Minibinder recognition of a MarR family regulator

One arginine stands out on this target, a MarR family DNA-binding transcriptional regulator from Alphaproteobacteria: two helices of the starting minibinder meet it, through packing, hydrogen bonds and a salt bridge. All structures and binding effects described here are computed predictions, not experimental measurements.

Target sequence: MARMEQLAWDIGETSHALRRAFDRRAAELGITRAQWRVLARLDLQPGQRQVDLAERMDIEPITLCRIVDKLEEANLVERRRDPGDRRAWQLYLSDSAAPLVTKLHALADRFSAEIFGSLDRAEVERTRALLATIRNNITGLAPVAKASA

Starting binder, 63 residues: PLEKYSPIYLSLVMSGEEAFAFFYNEAVEILEERGLAEDVDEVDELSMELEDEFFEELRRARQ

The two are predicted to dock like this:
């Protein structure tokens, strides 16, 4: 029982450590954690309305506005007003952001190689299978309209 | 589909949003009382300190 609870904590701690380590690497590009997350979200889905992005990130609209102000000052993000909805700003990566986004992708790939590259392939596969089993067991705890793989 | 993005990139972007938001909002509240919430760098730094301290305390409590 105690070892099983320790596994749950290990999963959460590993996820946290992985994310925080990447935050430190991304900071070397000269941007804050909040900024790189906004840039990455716009990379995935350009043209999001500013209020919708704030809702998705679960932060106040004024808070996101401050982050976007800095990104606009740095020529990384552009605000475009929809002529049909003058109350809404749509957010796009500027052309100037392309090298930084490319660096973020490359940084993520190098980061993955650094933390996983020394691991034995068979043990990685066993770990992936164990995690998949755990996810399947969790899905089986409640009626679910859609199954997870 | 998200298939055109690497799995590691997607994982880093999509994971931890709840923790980010929670500690970022906490930092905003703390700094708002001092008129400093407009300082994006200060909010960002405090949010990470709060998150790191929370997980440190959590680890101690489980040992």
């Amino acid at each position: 029982m105690a070892r099983m609870e320790q596994l749950a904590w290990d999963i959460g701690e590993t996820s946290h450590a992985l994310r925080r380590a990447f935050d430190r690497r991304a900071a070397e590009l000269g941007i804050t954690r909040a900024q790189w997350r906004v840039l990455a979200r716009l990379d995935l889905q350009p043209g999001q309305r500013q209020v919708d992005l704030a809702e998705r990130m679960d932060i106040e609209p004024i808070t996101l506005c401050r982050i976007v102000d800095k990104l606009e000052e740095a020529n990384l993000v552009e605000r475009r007003r929809d002529p049909g909805d003058r109350r809404a700003w749509q957010l796009y990566l500027s052309d100037s952001a392309a090298p930084l986004v490319t660096k973020l992708h490359a940084l993520a790939d190098r980061f993955s190689a650094e933390i996983f590259g020394s691991l034995d392939r068979a043990e990685v596969e066993r770990t992936r299978a164990l995690l998949a089993t755990i996810r399947n067991n969790i899905t089986g705890l409640a009626p679910v309209a859609k199954a997870s793989a | 589909p998200l298939e055109k993005y690497s799995p590691i990139y997607l994982s880093l972007v999509m994971s931890g949003e709840e923790a980010f938001a929670f500690f970022y909002n906490e930092a905003v509240e703390i700094l708002e009382e001092r008129g400093l919430a407009e300082d994006v760098d200060e909010v960002d730094e405090l949010s990470m300190e709060l998150e790191d301290e929370f997980f440190e305390e959590l680890r101690r409590a489980r040992q």

That arginine is target R33. Mutations are always in the binder, and each mutant is built on and compared with the current lead, initially the starting design.

Mutant 1. M48L/F55Y alters helix 3, where M48 packs against target R20 and R33, and F55 against target H16. The pair is predicted to make a tighter binder and becomes the current lead. Both new residues keep the same partners, and binder R62 gains a hydrogen bond to target Q6. Leucine may fit the arginine stems with less flexibility to lose, but neither mutation can be credited alone.

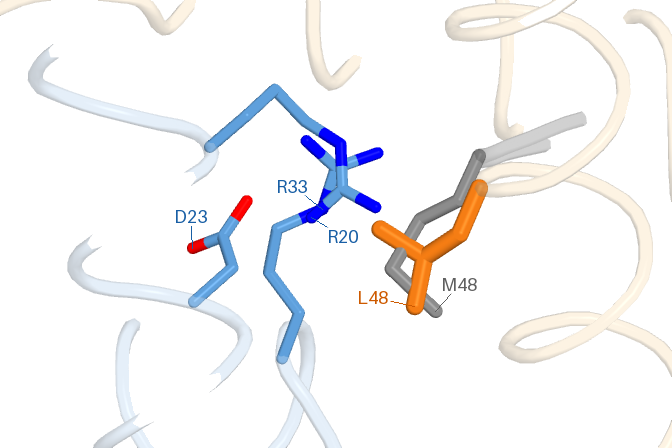
M48L beside target R20, D23 and R33, with the old side chain gray, the new one orange and target residues blue. Only one of the repeated predictions is pictured each time, with dashes for its possible hydrogen bonds; the description keeps to bonds found in a majority of the models.

Mutant 2. L12F/G16D changes helix 1's L12, which rests on target F22, and loop residue G16, which grazes target R19 and R37. The modelled mutant binds much more loosely, and the lead stands. F12 extends to target L18, R19 and F111, and D16 pairs with R19, but binder S6 and S15 lose hydrogen bonds to target D109 and R37. The loop may need glycine's backbone freedom.

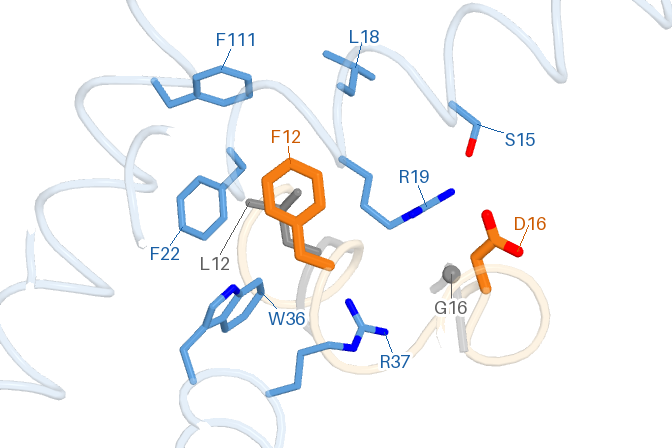
L12F/G16D with target L18, R19, F22, R37 and F111.

Mutant 3. V13G/G16P replaces helix 1's V13, packed against target A40 and L44, and the lightly engaged G16. Adding these mutations is expected to weaken binding, so they are dropped. P16 meets target R19, but G13 has no stable contact, and binder Y5 loses its hold on target D43, L44 and H105. Lost packing or an altered backbone may unseat helix 1.

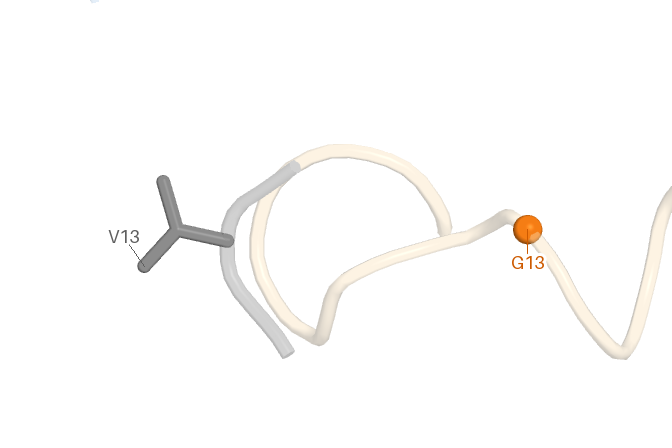
V13G, with the old binder laid onto the new pose and no target residue near enough to draw.

Mutant 4. V13A/A37G shortens the same valine, on target A40 and L44, and loop residue A37, which brushes target R66. The prediction is a much looser binder, and neither mutation is kept. The complex cannot be placed with confidence, so contacts offer no explanation. Valine's bulk may matter, but the earlier mutant with glycine there suffers less, so lost bulk is unlikely to be the whole cause.

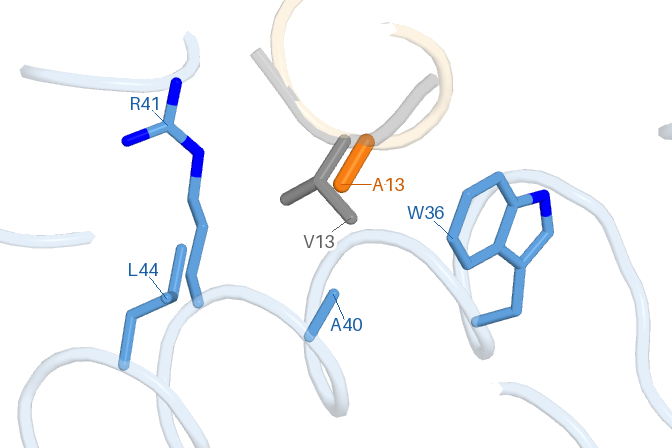
V13A near target W36, A40, R41 and L44.

Mutant 5. M14P/Y55F changes M14, in slight contact with target R41 and L44, and reverts Y55, which lies against target H16. This mutant is computed to bind more loosely and is set aside. F55 still meets H16, P14 only grazes R41, and binder D44 stops packing on target R33. Proline lacks a backbone NH and may disturb helix 1, though the reversion could also contribute.

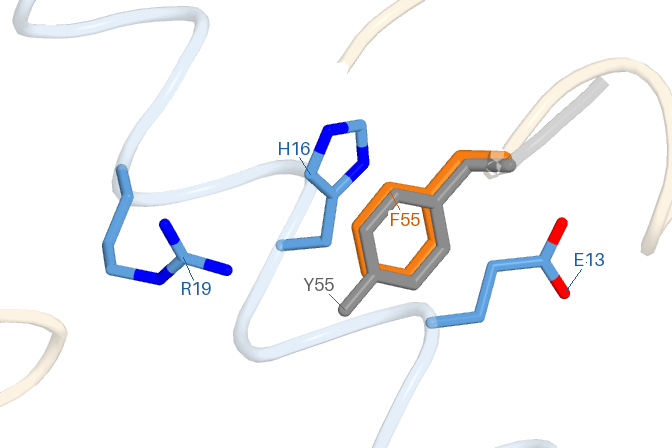
Y55F beside target E13, H16 and R19.

Mutant 6. Y9H/R59I replaces helix 1's Y9, which hydrogen-bonds to target D43 and packs against H105 and A108, and helix 3's R59, salt-bridged to target E13. Predicted binding is weaker, leaving the lead unchanged. H9 finds no lasting partner, I59 hardly reaches E13, and binder Y5, S6 and I8 also lose contacts. The smaller, more polar histidine probably fills this site poorly.

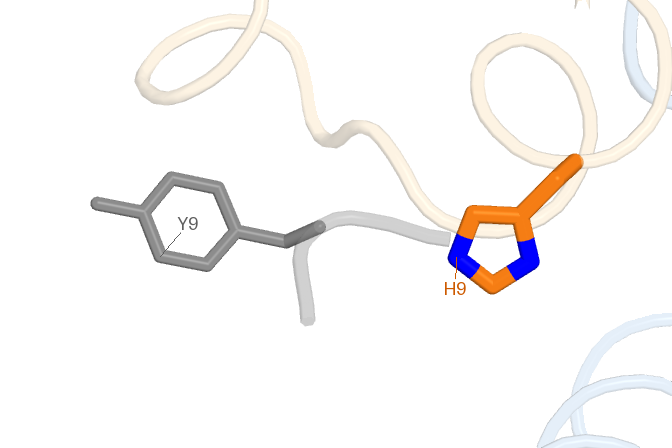
Y9H, with the old binder superposed on the new pose and no target residue close enough to show.

Mutant 7. Y24Q/L48M changes helix 2's Y24, nestled against target A34, T63 and I67, and reverts L48, on target R20 and R33. The pair is expected to make a far looser binder and is discarded. M48 keeps both partners, whereas Q24 trades the tyrosine's for target I59. The likelier cause is that a slender, polar glutamine cannot cover this largely nonpolar patch.

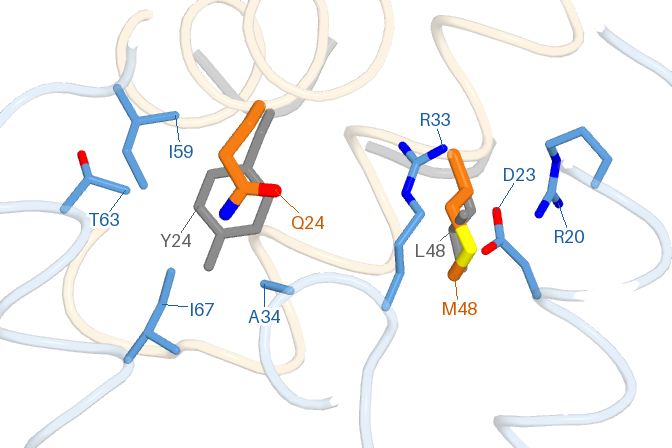
Y24Q/L48M with target R20, R33, A34, I59, T63 and I67.

Mutant 8. E38D/L48E alters loop residue E38, at the fringe of target R66, and L48, against target R20 and R33. In the model it binds more loosely, and the lead stays. D38 packs against R66, while E48 keeps leucine's partners and adds a salt bridge to R20. The contacts do not explain the loss; stripping water from a carboxylate may cost more than the bridge repays.

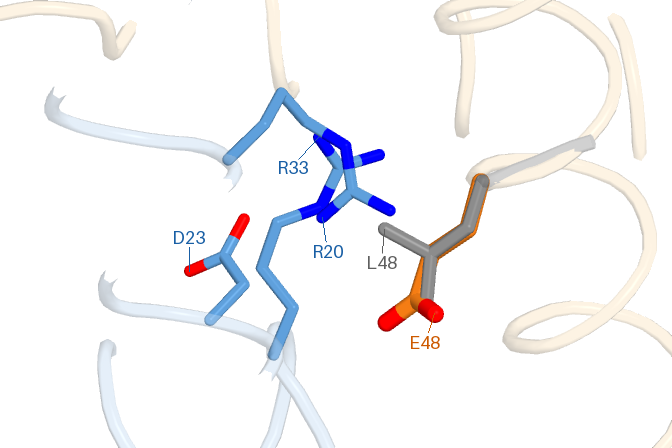
L48E beside target R20, D23 and R33.

Mutant 9. Y9F/F20L removes the hydroxyl from Y9, which bonds to target D43, and the ring from helix 2's F20, which contacts target R33, A34, R37 and M57. Adding both is predicted to make binding much weaker, so neither is retained. F9 packs against target A40, L104, H105 and A108 without the hydrogen bond, while L20 loses A34 and M57. Leucine probably underfills its site, although the two effects are not separated.

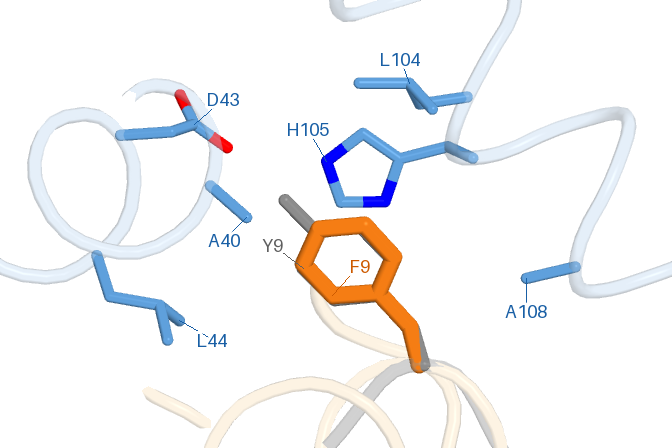
Y9F among target A40, D43, L104, H105 and A108.

Mutant 10. E17K/D44E changes helix 2's E17, which pairs with target R37 and R41 and touches M57, and helix 3's D44, which hydrogen-bonds to the backbone of target R33 and A34. The computed result is a looser binder, and the lead holds. E44 preserves those bonds, while K17 keeps only M57. A positive charge near two arginines is plausibly unfavorable, and the longer E44 may shift helix 3, where L48 loses target R20.

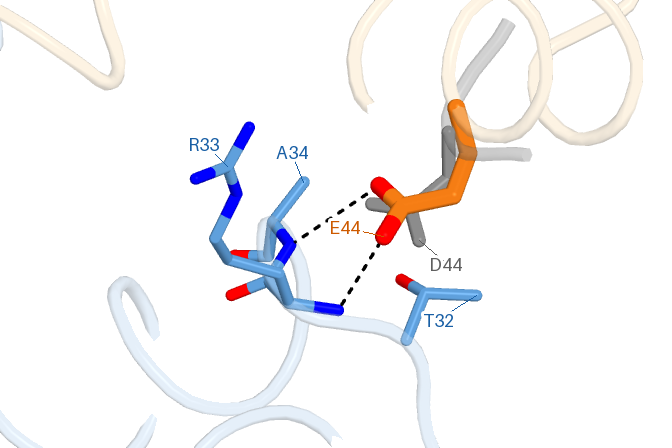
D44E beside target T32, R33 and A34.

Mutant 11. S11F/E17D replaces helix 1's S11, which has no consistent target contact, and shortens E17, the partner of target R37, R41 and M57. The mutant is predicted to bind more tightly and becomes the current lead. F11 packs against target L18 and R19. D17 keeps both salt bridges but leaves M57, and binder R59 loses its bridge to target E13. New nonpolar burial by F11 is a plausible, though not isolated, source of the gain.

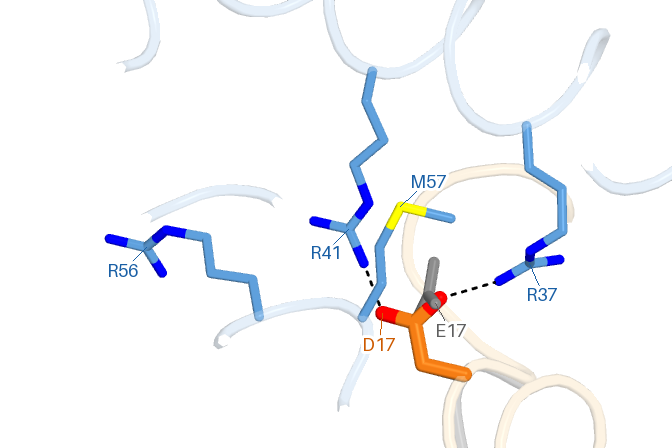
E17D with target R37, R41, R56 and M57.

Mutant 12. S47E/E51N alters two helix 3 residues: S47 skims target R33, while E51 salt-bridges to it, hydrogen-bonds to target H16 and packs against R20. Binding is expected to be much weaker, and both mutations are dropped. No reliable pose emerges, so there are no new contacts to read. The shorter, neutral asparagine may fail to hold R33, or E47 may crowd it.

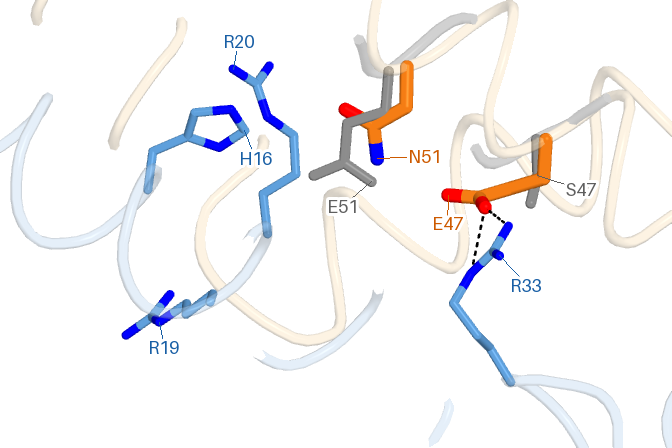
S47E/E51N near target H16, R19, R20 and R33.

Mutant 13. A37S/R59M changes A37 and R59, now only in glancing contact with target R66 and E13, respectively. The predicted binder is neither tighter nor looser, so the lead remains. S37 stays marginal and M59 packs against E13. Both positions seem peripheral, which suggests that Y9H drives the loss in mutant 6.

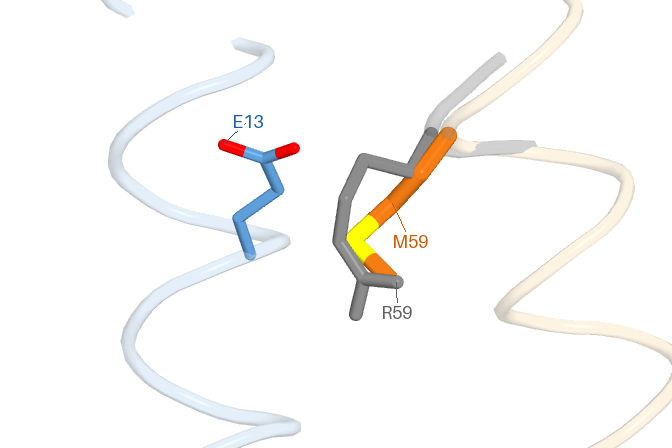
R59M beside target E13.

Mutant 14. F11H/L12N replaces F11, on target L18 and R19, and L12, which packs against target R19 and F22 and bonds through its backbone to R37. The modelled mutant binds more loosely and is not kept. N12 retains leucine's contacts, but H11 merely brushes target S15, and binder I8 shifts toward target F22, F111 and F116. Polar side chains probably suit this greasy surface poorly.

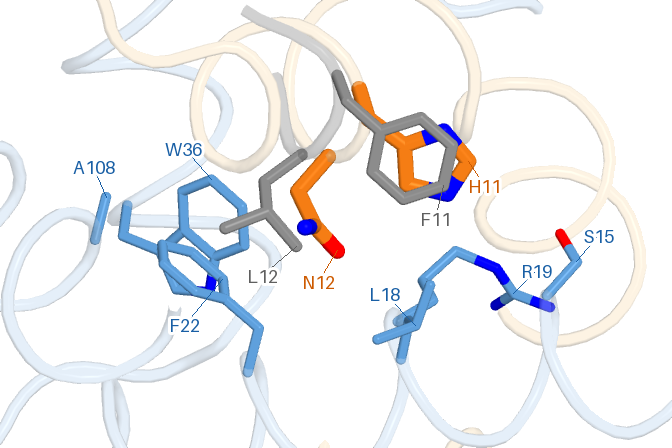
F11H/L12N with target S15, L18, R19 and F22.

Mutant 15. S6K/A37N changes two loop residues: S6 hydrogen-bonds to target D109, and A37 grazes target R66. Adding them should leave predicted binding about the same, and the lead is unchanged. K6 forms a salt bridge with D109, while N37 remains barely engaged. Exchanging one polar link for another, probably exposed to water, appears to gain little.

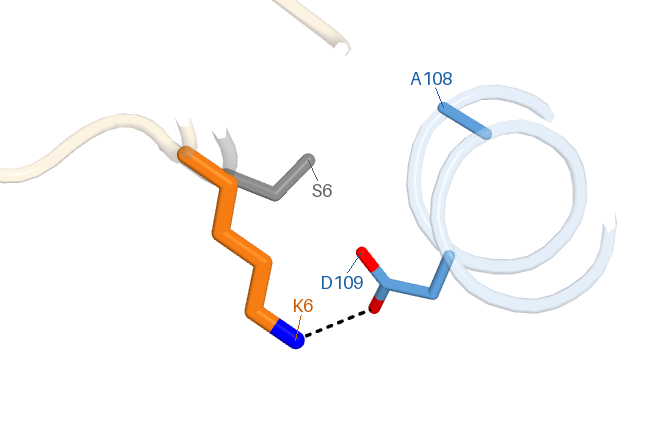
S6K beside target A108 and D109.

Mutant 16. E51L/Y55R replaces E51, engaged with target H16, R20 and R33, and Y55, packed against H16. The pair is computed to make a far looser binder and is set aside. L51 scarcely reaches R20 or R33, R55 sits near the like-charged target R24, and binder D52 loses its bridge to R24. Removing an acid and adding a base likely both work against this arginine-rich face.

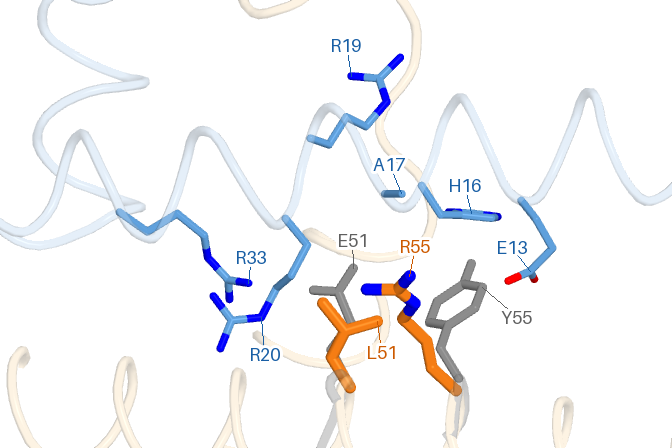
E51L/Y55R with target H16, R19, R20 and R33.

Mutant 17. L12F/D17N enlarges L12, on target R19 and F22, and neutralizes D17, paired with target R37 and R41. The mutant is predicted to bind more tightly and becomes the current lead. F12 spans target L18, R19, F22 and F111, while N17 trades its salt bridges for packing and a backbone hydrogen bond with target M57. Binder Y9 loses its bond to target D43, and V13 loses R41 and L44. Broader aromatic packing may outweigh these losses. L12F also appears in mutant 2, which casts suspicion on G16D there, although the backgrounds differ.

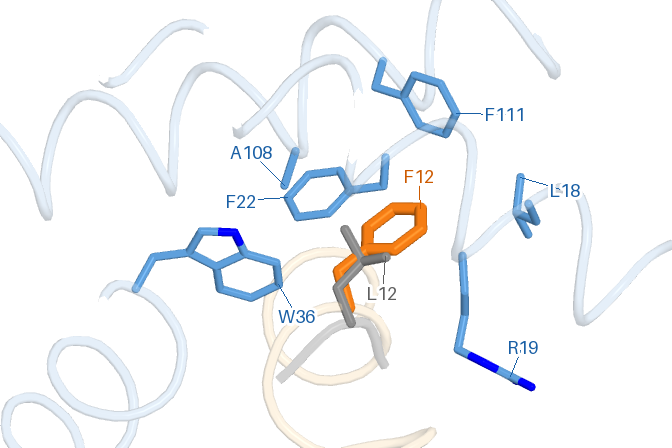
L12F among target L18, R19, F22, W36, A108 and F111.

The best design overall is mutant 17, which carries S11F/L12F/E17N/M48L/F55Y relative to the start. It has a confidently modelled interface and is predicted to bind far more tightly than the starting design.

Final sequence: PLEKYSPIYLFFVMSGNEAFAFFYNEAVEILEERGLAEDVDEVDELSLELEDEFYEELRRARQ

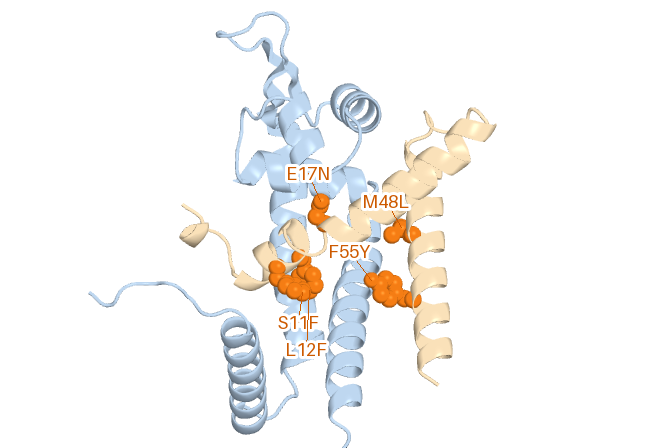
The final complex, with the target pale blue, the binder pale orange and side chains that differ from the start as orange spheres.

With mutations tested in pairs, preferences at single positions remain inferences. The predictions favor aromatic rings at binder positions 11 and 12, over target L18, R19, F22 and F111. They also favor keeping Y9 near target H105 and A108, V13 against A40, F20 between R33 and M57, and Y24 on A34, T63 and I67.

Around target R33, the favored binder residues are D44 for backbone hydrogen bonds, a nonpolar L48 along the arginine stems and an acidic E51, with Y55 against target H16. Position 17 accepts an acid or asparagine, so its salt bridges appear dispensable. Positions 6, 37 and 59 tolerate the changes in mutants 13 and 15.

The predictions argue against shrinking the aromatic anchors or making them more polar, placing proline in helix 1, replacing G16, and bringing positive charge to positions 17 or 55. An added salt bridge does not by itself signal tighter predicted binding on this target.